Mutating a nanobody against a Bacteroidota response regulatory domain-containing protein

Target sequence: MNARKKILVVDDNSIHLFLIQSILLDKNYDVTVADHPQKAVELVKQNEYHLIILDIMMPDMDGFQFLDFKNTLELNKNTPVIIVSAKTDSWSIKSAFDKGASDYITKPIENEIVVRKVRDILRKH

Starting nanobody, numbered sequentially along the chain: QVQLVESGGGLVQAGGSLRLSCTASGYTGSIDVMAWYRQAPGKERELVAAILNDGQTNYADSVKGRFTISRDNTKNTVSLQMDSLKPEDTAVYYCNALIVYPRSGRTESFWGQGTQVTVSS

This is the structural model for those sequences.
């Protein structure tokens, strides 16, 4: 029996966290959540993940700053990141990819989109 | 070991009301989210409503304004008041409890056995 893929979800919005974790738990992933940036930093220092899902719009830390920090760590340097954001303009999406995001999910959170994008990312690795 | 027991299902005419109840036992810590899902024949299970331990709620668009979720944290009981029922609401309704373990952040969910709701035209 293969170990479940480990996914870290970082978002300070409790409803968004619930929606994403419930979708992923239903697909039998190993889900860890961080509801603030400092917890996410502690977790990625100590644990290796197959995927990080990251809300860029957190009040105490720019999500791109978190992404830059993660990329300095040997443990999660190559871990793919899906960014979740309310911004839908092509400029914001391009900026996320230029800064190292592996994929992008626009709000509102939709079950089928989350399932598909997570599956597709995890299949590549 | 967490166990969830649902009650309150049954047969009701369209436009009627039912109240579902679910009690969680076998866990002494805090349950982060309690929720109701439903599954109609031939369809995937879908979220109906959820309520967090701080009282925040989430509803599927199809039930907004007709269904009300509430919880009693002292008894780990969640209820779903279902008003203005439609034949499309016919399904097995499942209670769900979601726990986030505080030190690790790891999550786990537990399911009830389900209760049938049938809405006749």
């Amino acid at each position: 029996m293969n170990a479940r893929k480990k996914i870290l979800v970082v978002d300070d919005n409790s409803i968004h966290l619930f929606l994403i974790q419930s979708i992923l738990l239903d697909k039998n992933y190993d889900v860890t959540v961080a509801d603030h940036p400092q917890k996410a930093v502690e977790l990625v220092k100590q644990n290796e993940y197959h995927l990080i899902i990251l809300d860029i719009m957190m009040p105490d830390m720019d999500g791109f700053q978190f992404l830059d920090f993660k990329n300095t760590l040997e443990l999660n340097k190559n871990t793919p990141v899906i960014i979740v954001s309310a911004k839908t303009d092509s400029w914001s999406i391009k900026s996320a990819f230029d800064k190292g995001a592996s994929d992008y999910i626009t709000k509102p959170i939709e079950n089928e989109i989350v399932v598909r994008k997570v599956r597709d990312i995890l299949r590549k690795h | 070991q967490v166990q969830l027991v649902e009650s309150g299902g049954g047969l009701v005419q369209a436009g009627g009301s039912l109240r579902l109840s679910c009690t969680a036992s076998g866990y002494t810590g805090s349950i982060d989210v309690m929720a109701w899902y439903r599954q109609a024949p031939g369809k995937e299970r879908e979220l109906v409503a959820a309520i967090l331990n701080d009282g925040q709620t989430n509803y599927a668009d199809s039930v907004k304004g007709r269904f009300t979720i509430s919880r009693d944290n002292t008894k780990n009981t969640v209820s779903l008041q279902m008003d203005s029922l439609k034949p499309e609401d016919t399904a097995v309704y499942y209670c769900n409890a979601l726990i986030v373990y505080p030190r690790s952040g790891r999550t786990e969910s537990f399911w009830g056995q389900g209760t049938q709701v049938t809405v006749s035209s």

All structures and outcomes here come from computational prediction, not from an assay.

1. Problem: Does predicted binding survive the nanobody mutations Gly105→Val + Thr107→Gly intact? Solution: No, it weakens sharply, and the variant has no reliable pose. Both CDR3 residues originally make backbone hydrogen bonds to a target strand, Gly105 with Val33 and Thr107 with Val31. Thr107 also hydrogen-bonds to the Val31 backbone and rests against target Val33. Glycine removes that side chain and may loosen the pairing, though either mutation could be responsible. The starting design remains the running best.

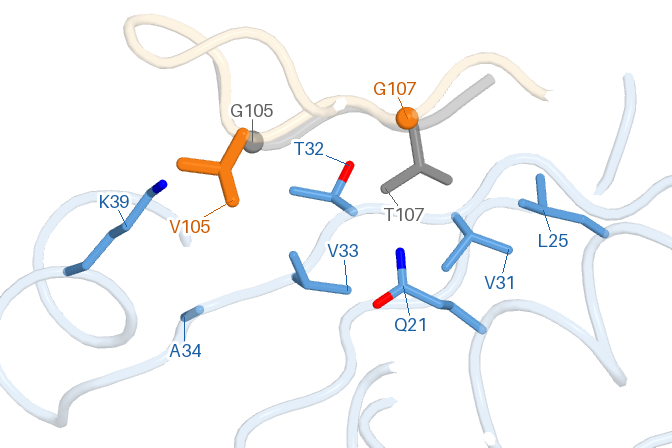
Gly105→Val + Thr107→Gly on the earlier pose near target Val31 and Val33, with old side chains gray, new ones orange and target residues blue. The close-ups each come from a single predicted structure, whose polar contacts are dashed; the description keeps to bonds found in a majority of the models.

2. Problem: Is Val100→Ala + Ser109→Gly a help, a hindrance, or neither? Solution: A major hindrance, by prediction. In CDR3, Val100 lies against target Val33, while Ser109 only grazes target Leu25. Alanine offers less hydrophobic surface and glycine adds flexibility, either of which might explain why the variant cannot be placed with confidence.

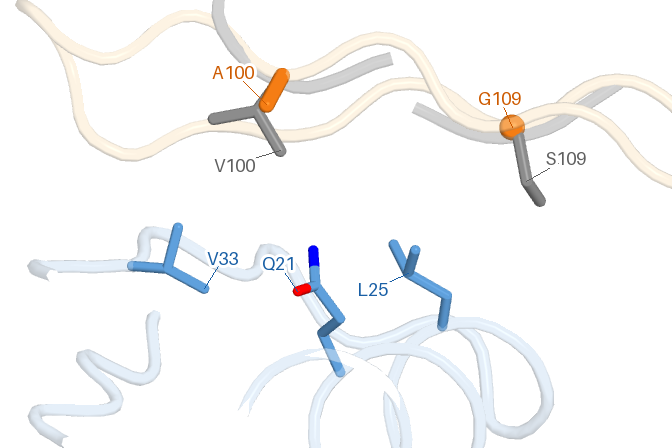
Val100→Ala + Ser109→Gly on the earlier pose, near target Leu25 and Val33.

3. Problem: Relative to the running best, would Val100→Pro + Gly105→Glu be expected to raise or lower binding? Solution: Lower it, most likely by a lot. Both CDR3 positions meet target Val33 in the running best. Proline restricts the backbone and glutamate brings a charge, so either could disturb this strand contact. No dependable pose emerges to show which.

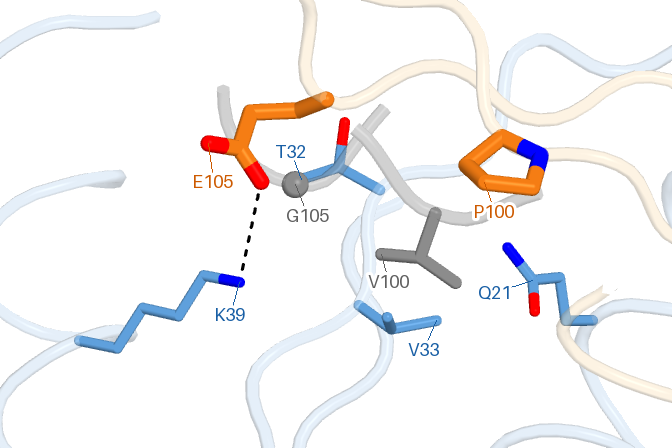
Val100→Pro + Gly105→Glu, with target Gln21, Thr32, Val33 and Lys39.

4. Problem: What is the verdict on Leu98→Ile + Gly105→Arg? Solution: Very unfavourable, with much weaker predicted binding and an uncertain pose. Leu98 in CDR3 nestles against the target's helical Phe18, Gln21 and Leu25. Isoleucine is also hydrophobic but branches closer to the backbone, which may spoil the fit. Arginine at 105 might also be repelled by nearby target Lys39.

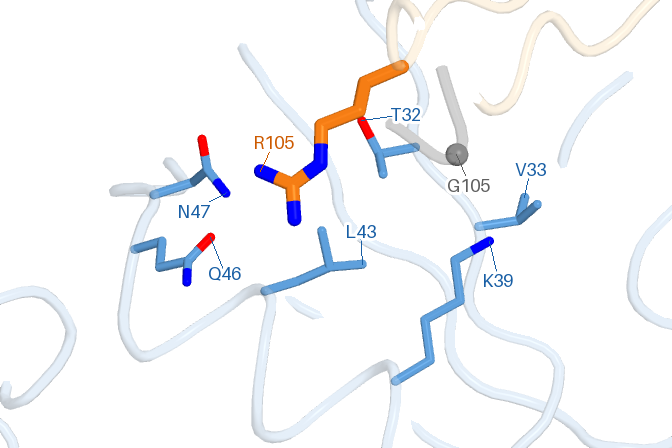
Gly105→Arg on the earlier pose, near target Val33, Lys39 and Leu43.

5. Problem: Does binding hold up under Leu98→His + Thr107→Asn? Solution: No, it is predicted to fall steeply, with no trustworthy pose. Histidine puts a polar ring where leucine meets target Phe18 and Leu25. Asparagine replaces threonine's hydroxyl and methyl with a longer amide beside target Val31. Both are plausible misfits for these CDR3 sites.

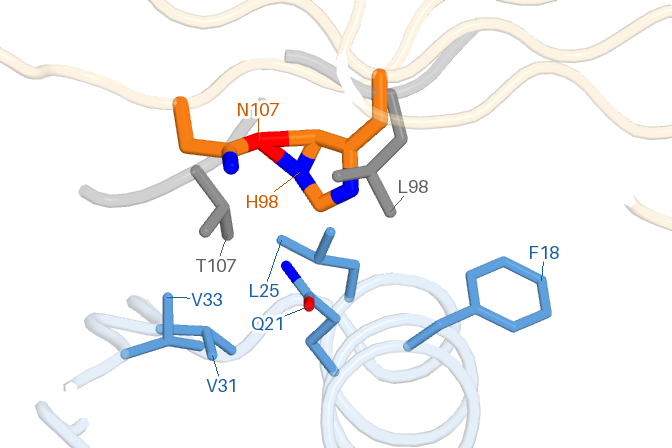
Leu98→His + Thr107→Asn on the earlier pose, near target Phe18, Leu25 and Val31.

6. Problem: Would you call Leu52→Gln + Ser109→Val a help, a hindrance, or neither? Solution: A serious hindrance in the prediction, which settles on no pose. Leu52 in CDR2 covers target Ser14 and Ile15, and polar glutamine probably suits the isoleucine less well. Ser109 hardly reaches the target, but valine could still alter the shape of CDR3.

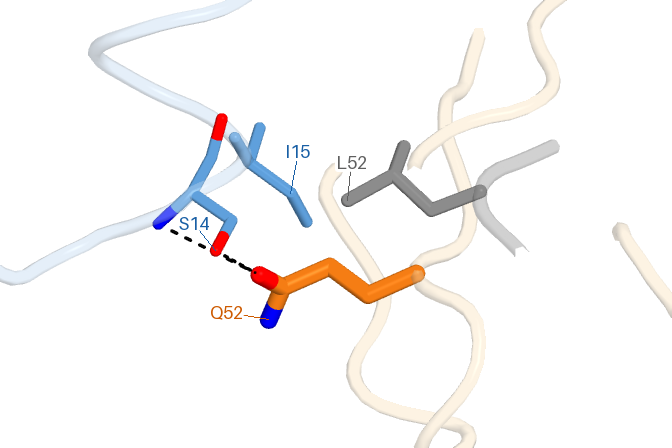
Leu52→Gln, with target Ser14 and Ile15.

7. Problem: Should Gly105→Arg + Ser109→Gly be expected to raise or lower binding? Solution: Lower it considerably, most likely. The variant has no secure pose, so the backbone bond from position 105 to target Val33 is in doubt. Each CDR3 mutation has already appeared in another losing pair, but neither has been tried alone, so the blame cannot be divided.

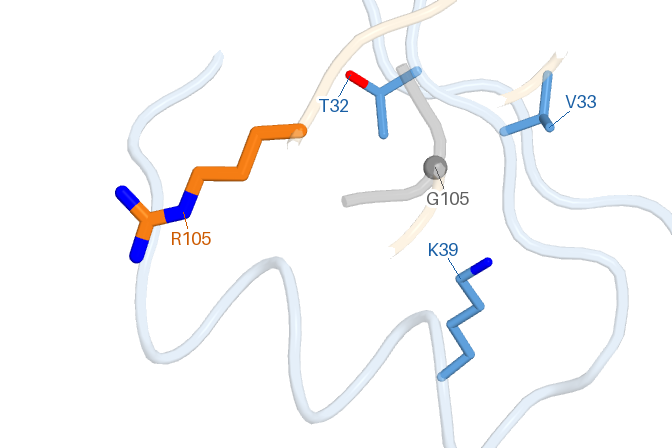
Gly105→Arg on the earlier pose, near target Thr32, Val33 and Lys39.

8. Problem: What is the verdict on Gln56→Phe + Ser104→His? Solution: Strongly unfavourable: predicted binding drops and the pose becomes unreliable. Gln56 in CDR2 only brushes target Ser14 and Ile15, as Ser104 in CDR3 does target Thr32 and Leu43. The new rings might be too bulky, but such faint contacts do not explain so large a loss.

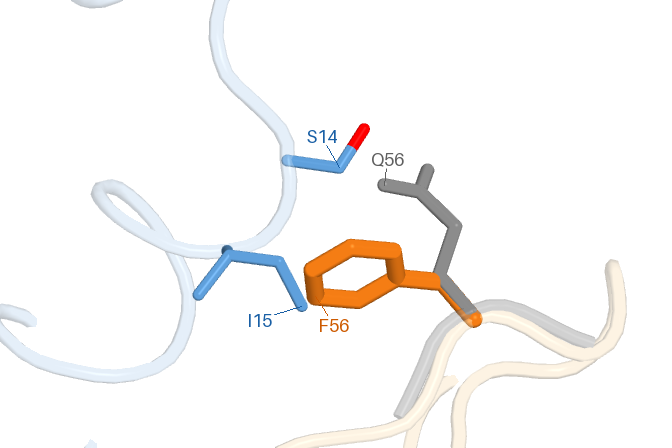
Gln56→Phe on the earlier pose, near target Ser14 and Ile15.

9. Problem: Does binding survive Val33→Leu + Leu98→Val intact? Solution: No, it is computed to weaken greatly, leaving no convincing pose. The nanobody's Val33 in CDR1 and Leu98 in CDR3 both press on target Phe18. The swap preserves their combined size and hydrophobicity, which suggests that shape matters at one or both positions.

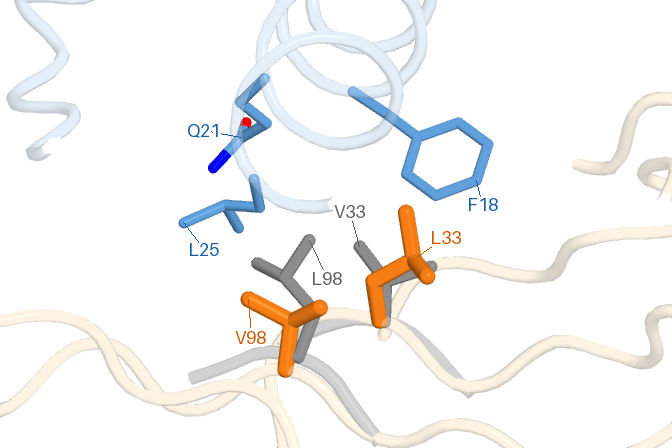
Val33→Leu + Leu98→Val on the earlier pose, near target Phe18, Gln21 and Leu25.

10. Problem: Is Gln56→Leu + Thr107→Ser a help, a hindrance, or neither? Solution: A large help to predicted binding. Leu56 in CDR2 sits against target Ile15, which glutamine only skimmed. Ser107 in CDR3 keeps the backbone pairing with target Val31, but gives up threonine's other bond to that backbone and its contact with target Val33. Instead it hydrogen-bonds to target Gln21 and lies against Leu25 and Val31. Better hydrophobic cover and a repositioned hydroxyl may both contribute. This variant becomes the running best.

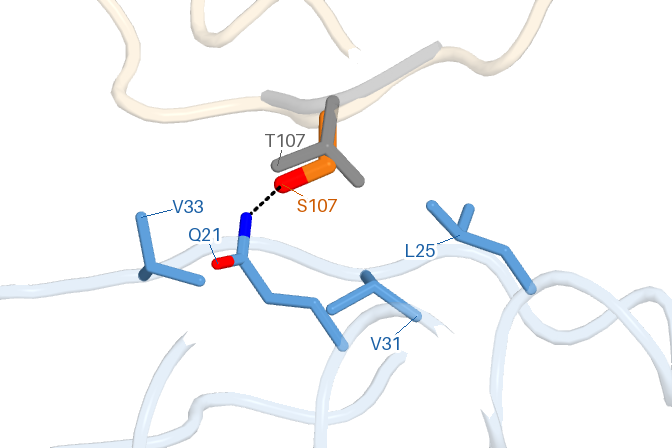
Thr107→Ser, with target Gln21, Leu25, Val31 and Val33.

11. Problem: Relative to the running best, would Asn58→Tyr + Gly105→Leu be expected to raise or lower binding? Solution: Raise it, most likely. Asn58 in CDR2 is by now only just in touch with target Ile15 and Leu19, whereas tyrosine's ring lies against both. Leu105 in CDR3 retains the backbone bond to target Val33 and adds packing on Lys39, so glycine is not essential there. A backbone hydrogen bond linking nanobody Arg103 to target Lys39 is lost, but the added packing apparently outweighs it. Both mutations join the running best.

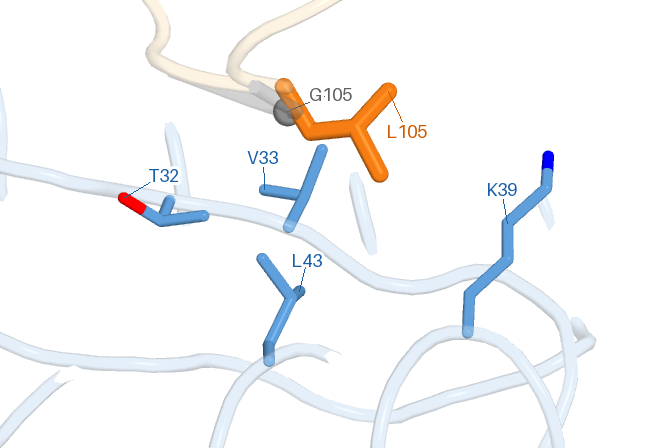
Gly105→Leu, with target Thr32, Val33, Lys39 and Leu43.

12. Problem: What is the verdict on Leu98→Arg + Ser107→Lys? Solution: Very unfavourable, with far weaker predicted binding and no reliable pose. Two long, positively charged side chains enter CDR3 where leucine and serine fit against target Gln21 and Leu25. Crowding and the cost of burying charge are both plausible causes. The running best is unchanged.

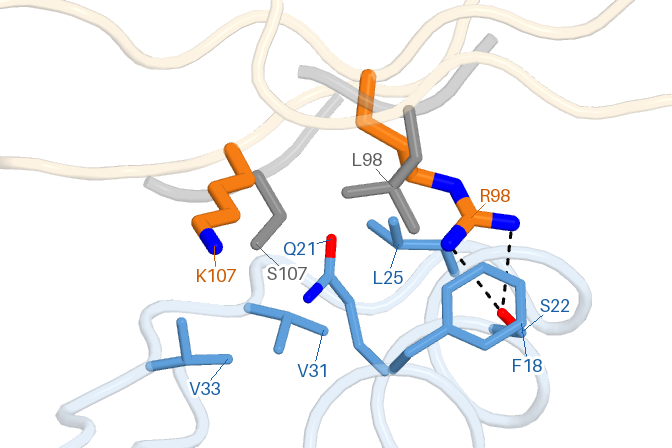
Leu98→Arg + Ser107→Lys, with target Phe18, Gln21, Leu25 and Val31.

13. Problem: Does binding come through Tyr58→Pro + Ser107→Tyr intact? Solution: No, the prediction is much worse, and the variant's placement is uncertain. Proline removes the CDR2 ring that covers target Ile15 and Leu19 and may distort the backbone. Tyrosine at 107 keeps a hydroxyl but is probably too large for serine's place among target Gln21, Leu25 and Val31.

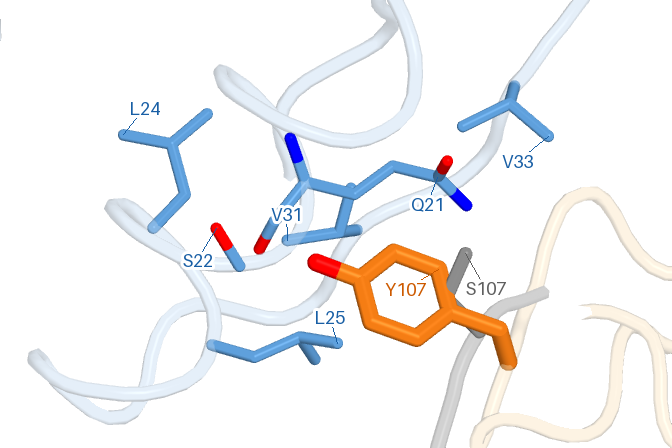
Ser107→Tyr on the earlier pose, near target Gln21, Leu25 and Val31.

14. Problem: Is Leu52→Phe + Ser104→Thr a help, a hindrance, or neither? Solution: A help, by prediction. Phe52 in CDR2 keeps leucine's contacts with target Ser14 and Ile15 and also reaches Phe18. Thr104 in CDR3, like serine, only grazes target Thr32 and Leu43. The added aromatic contact is a plausible explanation, though neither mutation is tested alone. Both pass into the running best.

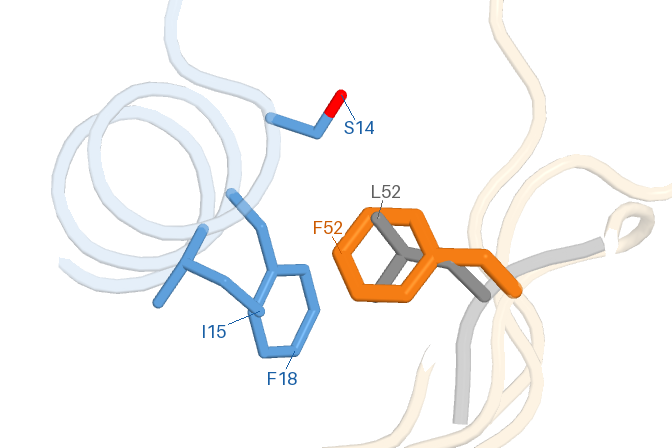
Leu52→Phe, with target Ser14, Ile15 and Phe18.

15. Problem: Would Val33→Leu + Ser107→Val be expected to raise or lower binding? Solution: Lower it greatly, most likely, with no dependable pose. Valine at 107 in CDR3 lacks the hydroxyl with which serine can bond to target Gln21. Leucine at 33 in CDR1, seen now in a second losing pair, may crowd target Phe18. The running best stands.

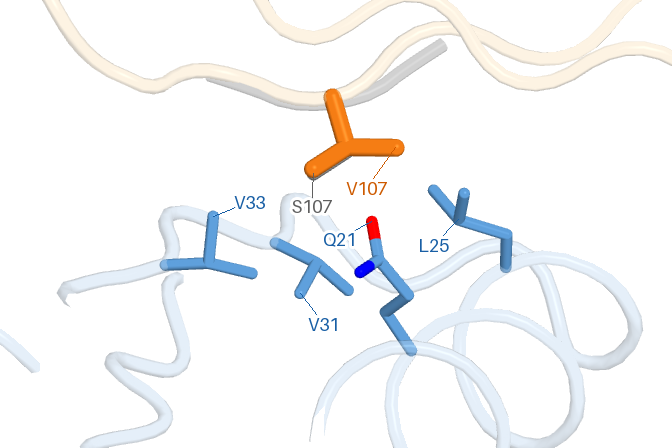
Ser107→Val, with target Gln21, Leu25, Val31 and Val33.

The best design overall is variant 14, carrying Leu52→Phe + Gln56→Leu + Asn58→Tyr + Ser104→Thr + Gly105→Leu + Thr107→Ser. It has a confidently modelled interface and is predicted to bind far better than the starting nanobody.

Final sequence: QVQLVESGGGLVQAGGSLRLSCTASGYTGSIDVMAWYRQAPGKERELVAAIFNDGLTYYADSVKGRFTISRDNTKNTVSLQMDSLKPEDTAVYYCNALIVYPRTLRSESFWGQGTQVTVSS

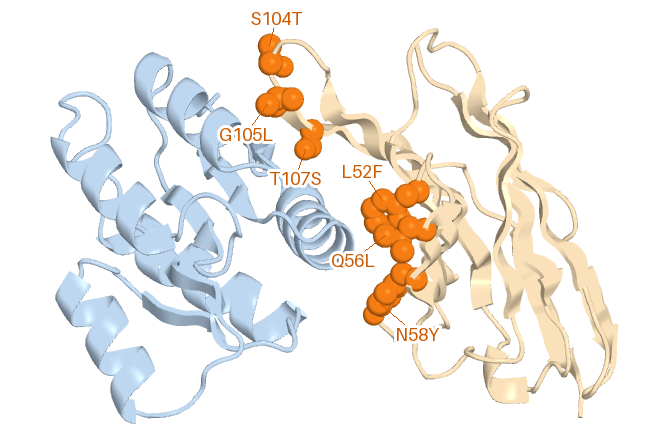
The whole final complex, with the target pale blue, the nanobody pale orange and side chains that differ from the start as orange spheres.

The predictions favour hydrophobic cover of the target's helical face. Nanobody Val33, Leu47, Ala50, Phe52 and Leu98 surround target Phe18, while Phe52, Leu56 and Tyr58 cover Ile15, and Tyr58 extends to Leu19. They also favour CDR3 pairing with the target strand through the backbones of positions 105 and 107. Leucine suits 105, beside target Lys39, and a small hydroxyl side chain suits 107, where serine reaches target Gln21. Nanobody Val100 rests on target Val33. Nanobody Arg45 and Arg106 form salt bridges with target Asp26 and Asp30 respectively, although Arg106 also lies near the like-charged target Arg4, and neither nanobody arginine is varied here.

Because every variant changes two residues, the cautions are inferences. The predictions argue against replacing nanobody Val33, Leu98, Val100 or Ser109, against charge or valine at 105, and against bulk or loss of the hydroxyl at 107. Glutamine at 52, phenylalanine at 56, proline at 58 and histidine at 104 also appear only in variants predicted to bind far worse.